Researcher: The binder covers a surface of a YraN family protein from Lachnoclostridium edouardi, made of a helix, neighbouring strands and loops. The binder is an 83-residue miniprotein.

Target: MTRESGQKAVTTRQKGVIYEAKAAEFLESQGCVIRERNFRCPLGEIDLIIEEGSEIVFVEVKYRKNLEKGWPEEAVGPKKQARIRNAAAWYLRGCPVNTLCRFDVISILNTQIKWIKNAF

Starting binder: MSAELERRLLREAIEIVKRKVESGEIPQPKGAYVTAYDEDGEPHYYEVLFNENGEAYPIFKLPPLPEDIDPENYVLVEVRARR

Structure prediction before any mutation:
Amino acid sequence: MTRESGQKAVTTRQKGVIYEAKAAEFLESQGCVIRERNFRCPLGEIDLIIEEGSEIVFVEVKYRKNLEKGWPEEAVGPKKQARIRNAAAWYLRGCPVNTLCRFDVISILNTQIKWIKNAF
Amino acid sequence: MSAELERRLLREAIEIVKRKVESGEIPQPKGAYVTAYDEDGEPHYYEVLFNENGEAYPIFKLPPLPEDIDPENYVLVEVRARR
């Protein structure tokens, strides 16, 4: 008779949601306001859209659980950058003219967080 | 650089483009690459996009600058903080 363990398997998608929530909590602790989580549009997806001061910030969250492998690669590849930029443009259609924006990376290694501002 | 100085320099850059278009020096560009020098002379880089009405929309902060900027339909603008 197979006994269910008290541990649940965590899928890649579920890990992404968990780490994105950690990133959002961190950003809120830094005084940011979360505008959108897991924004999706026909042109692409953005993990977090936040406000820092008067700037709109588009955030890519990268994570790695295993300390032995070190930090996740901080660079966002050209295809991903293009998709994020296209999705950002879609989002910004509803924002005022002269809205100042940037693209950041939140890199998470287990419980440690790096905030790389103006990453791409 | 302070947020107030940044906004002032970006407004100045946008006004420079508007004047060039109004005077006929250039046609309405799709965007501008702006270099703004702060009070310490440090450069800050921006991509300004213009909508069909010539309004800035949006403005993206850029990381410290890449080697090549050869933009089709873009104008290059420099602005400097005054002492």

How do they meet?

Modeller: All structures and effects on binding are a prediction model's presumably reasonable guesses, not measurements. The binder's third strand, Y57 to K61, runs along the target, making backbone hydrogen bonds to its T99 and C101 and touching its L92. Binder E6, L10 and Y46 gather around target L100, while binder E47 and K61 form salt bridges with target R85 and E55, respectively. Every substitution is in the binder, and each trial is compared with the template, the best design so far.

Researcher: What does the first trial, E6->I in the first helix with K61->V, do?

Modeller: Predicted binding is reduced, and no reliable arrangement of the complex emerges. Isoleucine removes a negative charge near target E55, but valine cannot replace the lysine's salt bridge to that residue and has less reach toward target L100 and R102. Neither substitution can be blamed individually.

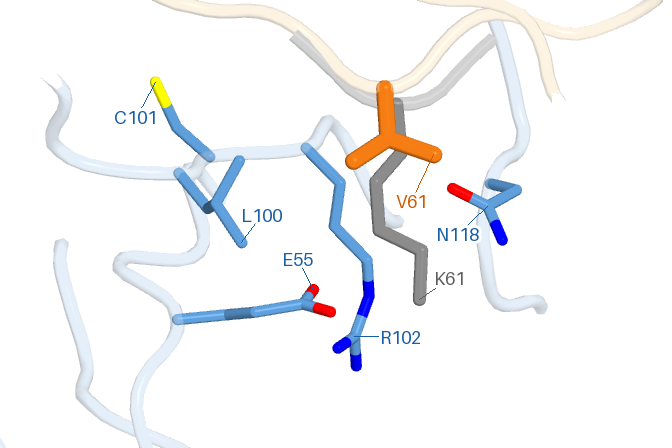
K61->V near target E55, L100 and R102, with old side chains gray, new ones orange and target residues blue. These views use one predicted model apiece and draw its polar contacts as dashes; a bond that most other predictions lack is treated as absent in the text.

Researcher: What about Y57->F with P58->A, both in the third strand?

Modeller: Predicted binding is greatly improved, and this becomes the template. F57 gives up the tyrosine's hydrogen bonds to the target backbone and its contact with target V97, but still lies against target L92 and R93. A58 keeps the contact with target L92. Binder F60 now also reaches target F58 and A88, and binder E52 pairs with target R93, although backbone hydrogen bonds to target N98 and T99 disappear. Dropping the hydroxyl and the rigid proline may let the strand settle into closer hydrophobic contact, but the credit belongs to the pair.

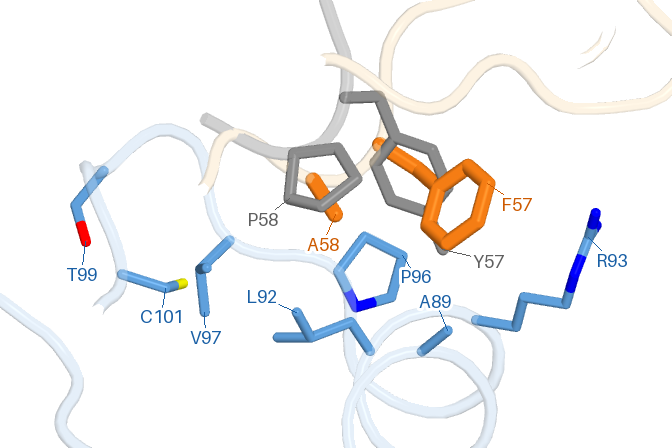
Y57->F and P58->A beside target A89, L92 and R93.

Researcher: And K61->D with L62->Y, where that strand turns into a loop?

Modeller: There is a large reduction in predicted binding, with no dependable placement of the binder. L62 only grazed target R85, whereas K61 paired with target E55. Aspartate would face that glutamate with a like charge, so repulsion is plausible, though this trial does not isolate it.

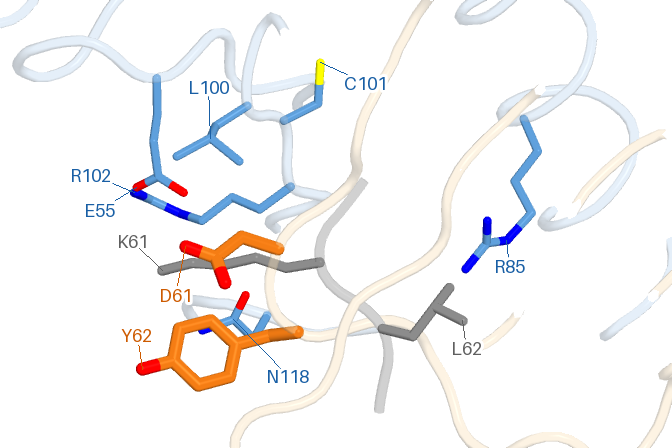
K61->D and L62->Y with target E55, R85 and R102.

Researcher: How does P64->E, further along the loop, fare?

Modeller: Predicted binding is improved, so the template now carries F57, A58 and E64. Neither proline nor glutamate touches the target consistently here, and the contacts do not explain the gain.

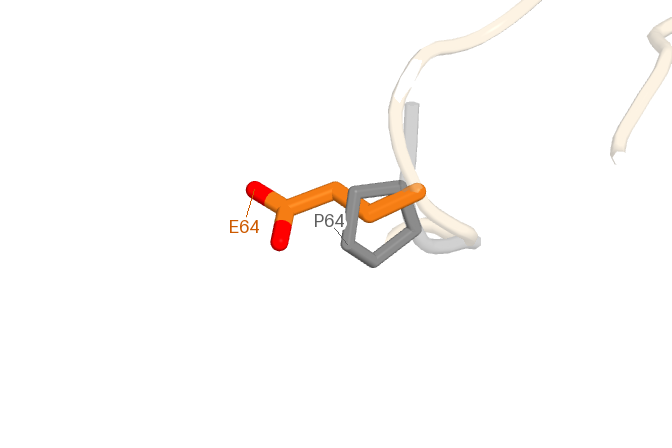
P64->E, with no target residue near enough to draw.

Researcher: What happens with Y46->F in the second strand and L62->Y?

Modeller: Predicted binding is essentially unchanged, and the template stays. F46 rests on target L100 as the tyrosine did. Y62 lies against target R85 and F103, where leucine made only glancing contact, but binder F57 loses the contact it has in the template with target A89. Since Y62 is tolerated here, aspartate looks the likelier problem in the earlier K61->D pairing.

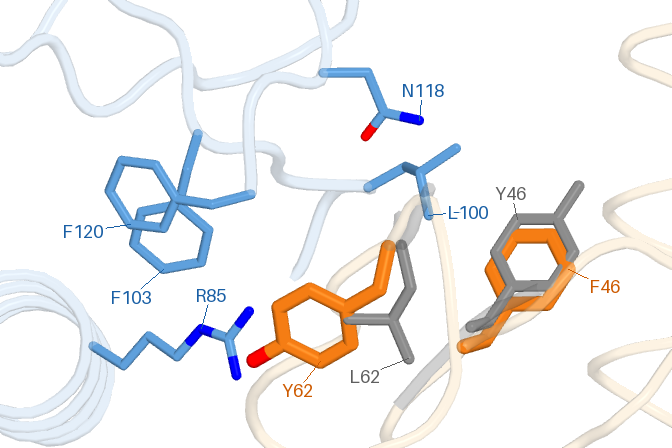
Y46->F and L62->Y with target R85, L100 and F103.

Researcher: What about F57->M together with F60->L?

Modeller: The pair reduces predicted binding. F57 lay across target A89, L92 and R93, while methionine merely brushes R93 and the following loop. L60 keeps target C101 and F103 but loses target F58, A88 and L92. Backbone hydrogen bonds to target N98 and T99 return, apparently without making up for the two broad rings.

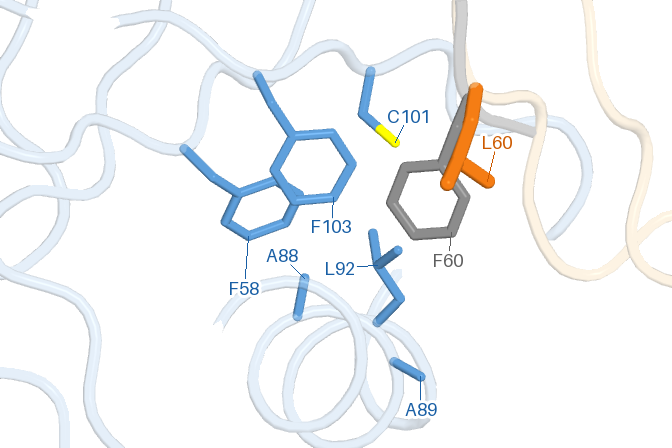
F60->L among target F58, A88, L92, C101 and F103.

Researcher: And A58->M with F60->Y?

Modeller: Predicted binding is sharply reduced. M58 reaches target A89 as well as L92, but binder F57 loses all three of its contacts on the target helix. Y60 no longer touches target F58 or A88. The added bulk may push the strand out of position, though the two effects are not separated here.

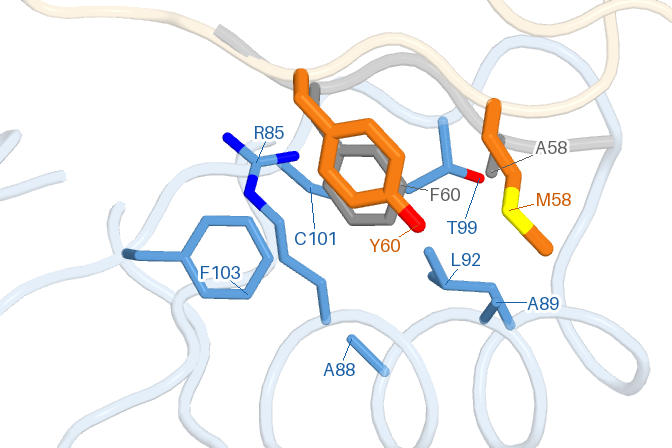
A58->M and F60->Y near target A89, L92 and F103.

Researcher: What does F57->I do alone?

Modeller: It reduces predicted binding. Isoleucine leaves target A89, L92 and R93 and only skims target V97, while binder Y46 loses target L100. Being hydrophobic seems insufficient here: a shorter, branched side chain does not cover the helix as a flat ring does.

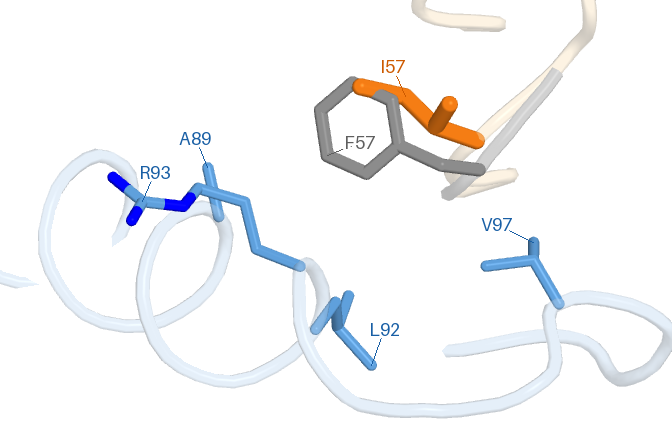
F57->I beside target A89, L92, R93 and V97.

Researcher: How about P63->S in the loop?

Modeller: Predicted binding is greatly reduced. The proline sits against target F120, whereas serine finds no lasting partner, and binder K61 also loses target R102. Proline rings fit well against aromatic side chains and restrict the backbone, so both a nonpolar contact and the loop's shape may be at stake.

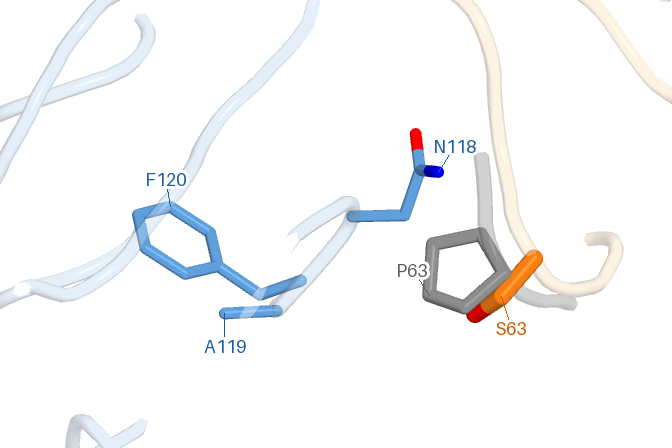
P63->S near target N118, A119 and F120.

Researcher: What is the result of F60->Y by itself?

Modeller: Predicted binding is reduced. Tyrosine keeps target L92, C101 and F103 and adds a hydrogen bond to the backbone of target A89, but loses target F58 and A88. Accommodating the hydroxyl probably draws the ring away from the nonpolar pocket that phenylalanine fills.

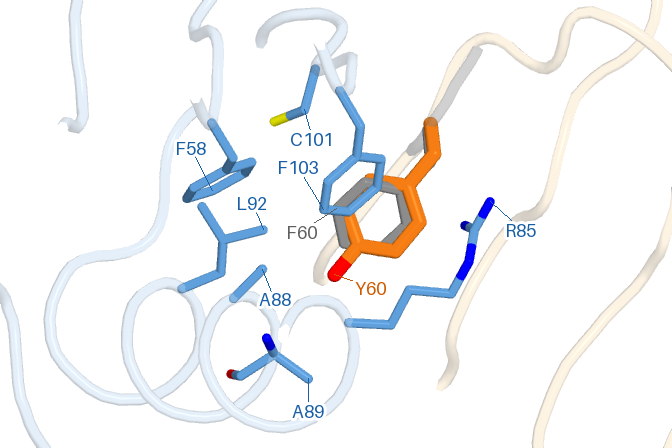
F60->Y among target F58, A88, A89, L92 and F103.

Researcher: And L62->E?

Modeller: This trial shows reduced predicted binding. Glutamate forms a salt bridge with target R85, which leucine scarcely touched. However, binder F60 loses target F58, and the backbone hydrogen bonds to target N98 and T99 reappear. The new charge pair may come at the price of a less favorable seating of the strand.

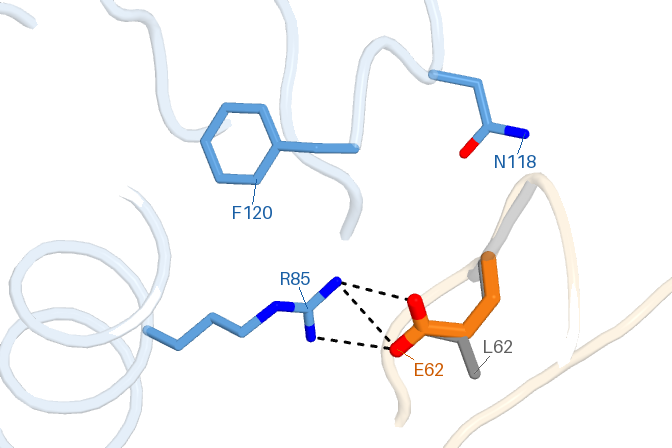
L62->E with target R85, N118 and F120.

Researcher: What about F57->E?

Modeller: Predicted binding is reduced relative to the template. E57 makes a salt bridge with target R93 but gives up the ring's contacts with target A89 and L92, and binder F60 again loses target F58. An exposed charge pair competes with water, so it may be worth less than covering this nonpolar patch.

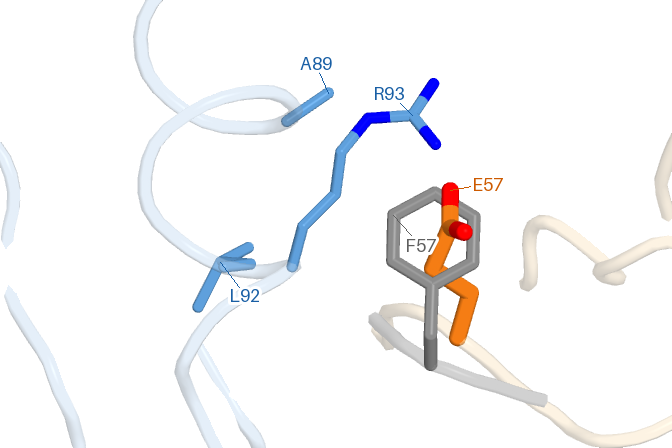
F57->E beside target A89, L92 and R93.

Researcher: How does F60->V compare?

Modeller: Valine reduces predicted binding. Like leucine, it touches target C101 and F103 but not target F58, A88 or L92. Binder F57 also loses target A89, and binder E6 loses target L100. With smaller side chains falling short and tyrosine sitting differently, the pocket appears to suit a plain aromatic ring.

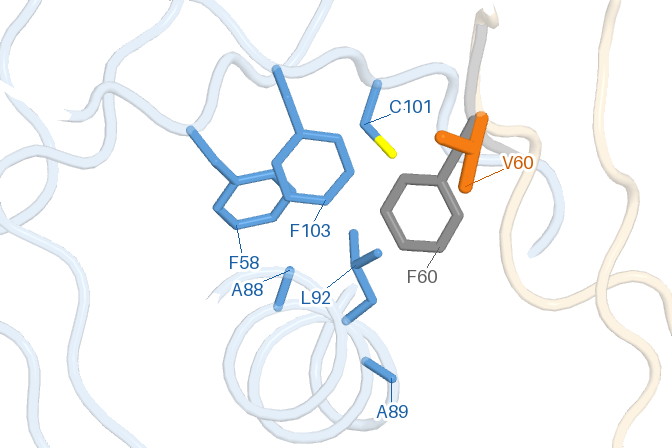
F60->V among target F58, A88, L92, C101 and F103.

Researcher: What happens when K61->R is combined with P63->S?

Modeller: Together they reduce predicted binding. Arginine preserves the salt bridge to target E55, the contacts with target L100 and R102, and the backbone hydrogen bond to target C101. S63 loses target F120 and only grazes target N118. Serine is the likelier cause, given its effect alone. The reduction is smaller this time, so arginine may partly compensate.

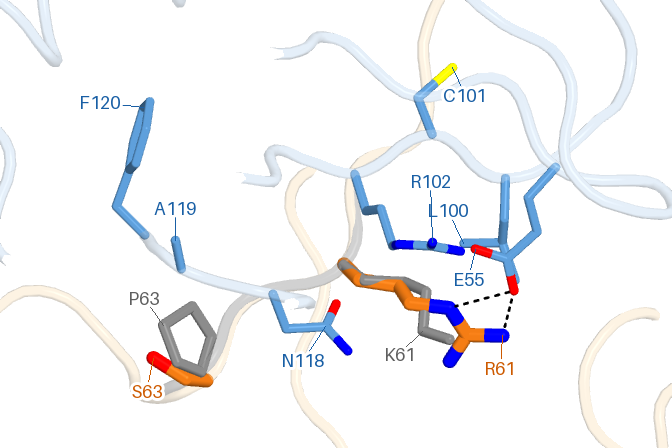
K61->R and P63->S with target E55, R102, N118 and F120.

Researcher: And K61->L?

Modeller: Predicted binding is about unchanged, so the template keeps its lysine. Leucine loses target E55 and L100, but retains the backbone hydrogen bond to target C101 and lies against target R102 and N118. Binder E6 also moves away from the like charge of target E55 and from target L100. The salt bridge therefore seems dispensable when other changes offset its loss.

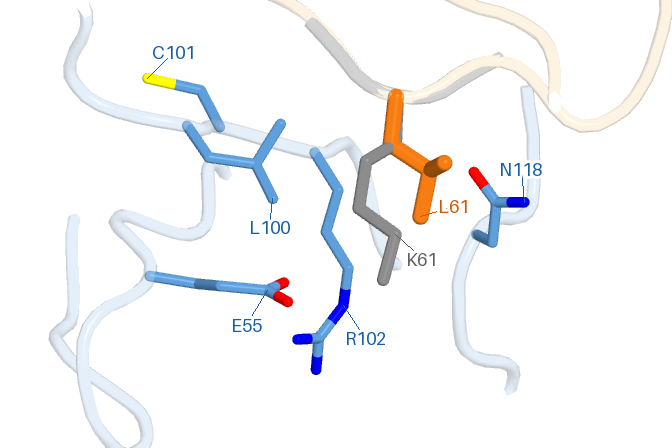
K61->L near target E55, C101, R102 and N118.

Researcher: What about K61->Y?

Modeller: With tyrosine, predicted binding is reduced. It keeps the backbone hydrogen bond to target C101 and touches target N118, but loses target E55, L100 and R102. Leucine kept R102, which suggests that an aliphatic chain fits alongside that arginine better than a bulky ring.

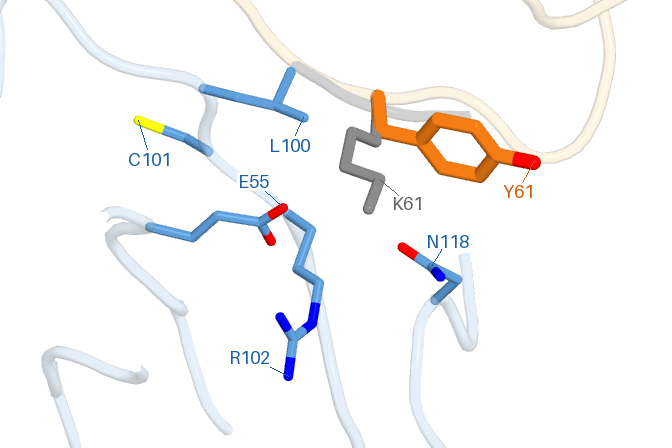
K61->Y near target E55, C101, R102 and N118.

Researcher: What does E47->I do in the second strand?

Modeller: Predicted binding is strongly reduced, and the binder has no trustworthy position on the target. Isoleucine cannot form the glutamate's salt bridge with target R85. That pair may anchor the binder's sheet, although an effect on the binder's own fold cannot be excluded.

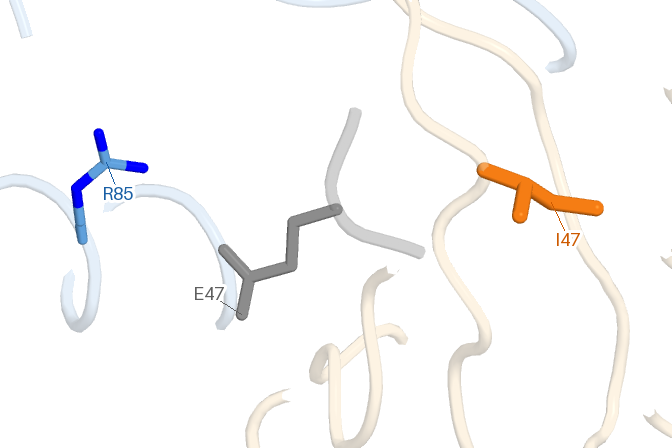
E47->I beside target R85, with the variant overlaid on the template's pose.

Researcher: And A58->L?

Modeller: It brings a large reduction in predicted binding. Leucine adds target A89 to the existing contact with L92, but binder F57 leaves target A89, L92 and R93 for target V97 and N98. The same loss of helix contacts accompanied M58, suggesting that a large side chain here displaces the neighbouring ring.

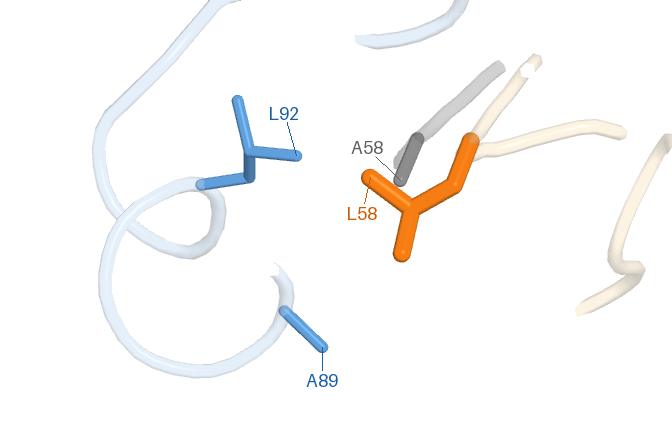
A58->L against target A89 and L92.

Researcher: Which design is best overall?

Modeller: The template carrying Y57->F, P58->A and P64->E. Its predicted binding is greatly improved over the start, and its interface is modelled with confidence.

Final binder: MSAELERRLLREAIEIVKRKVESGEIPQPKGAYVTAYDEDGEPHYYEVLFNENGEAFAIFKLPELPEDIDPENYVLVEVRARR

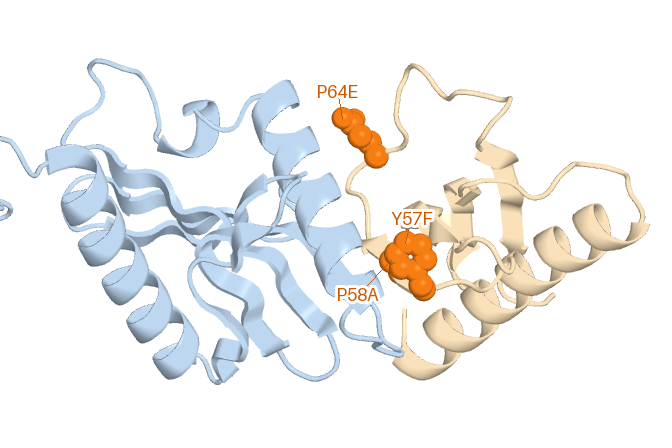
The final complex, with the target pale blue, the binder pale orange and side chains that differ from the start as orange spheres.

Researcher: What does this target want from a binder?

Modeller: The predictions favor a strand hydrogen-bonded to the backbone of target C101 and carrying two phenylalanines. Binder F57 covers target A89, L92 and R93, and binder F60 fills the pocket formed by target F58, A88, L92, C101 and F103. Between them, a small alanine suits position 58, while binder L10, Y46 and I59 cover target L100.

Around this core, they favor binder E47 opposite target R85, P63 against target F120, and lysine or leucine at 61. Glutamate is preferred to proline at 64, for reasons the contacts leave open.

They argue against bulk at 58, aliphatic or acidic replacements for F57, a smaller side chain or added hydroxyl at 60, serine at 63, and tyrosine or probably aspartate at 61. The new salt bridges and hydrogen bonds tried here do not pay for themselves in predicted binding when the two phenylalanines lose their contacts.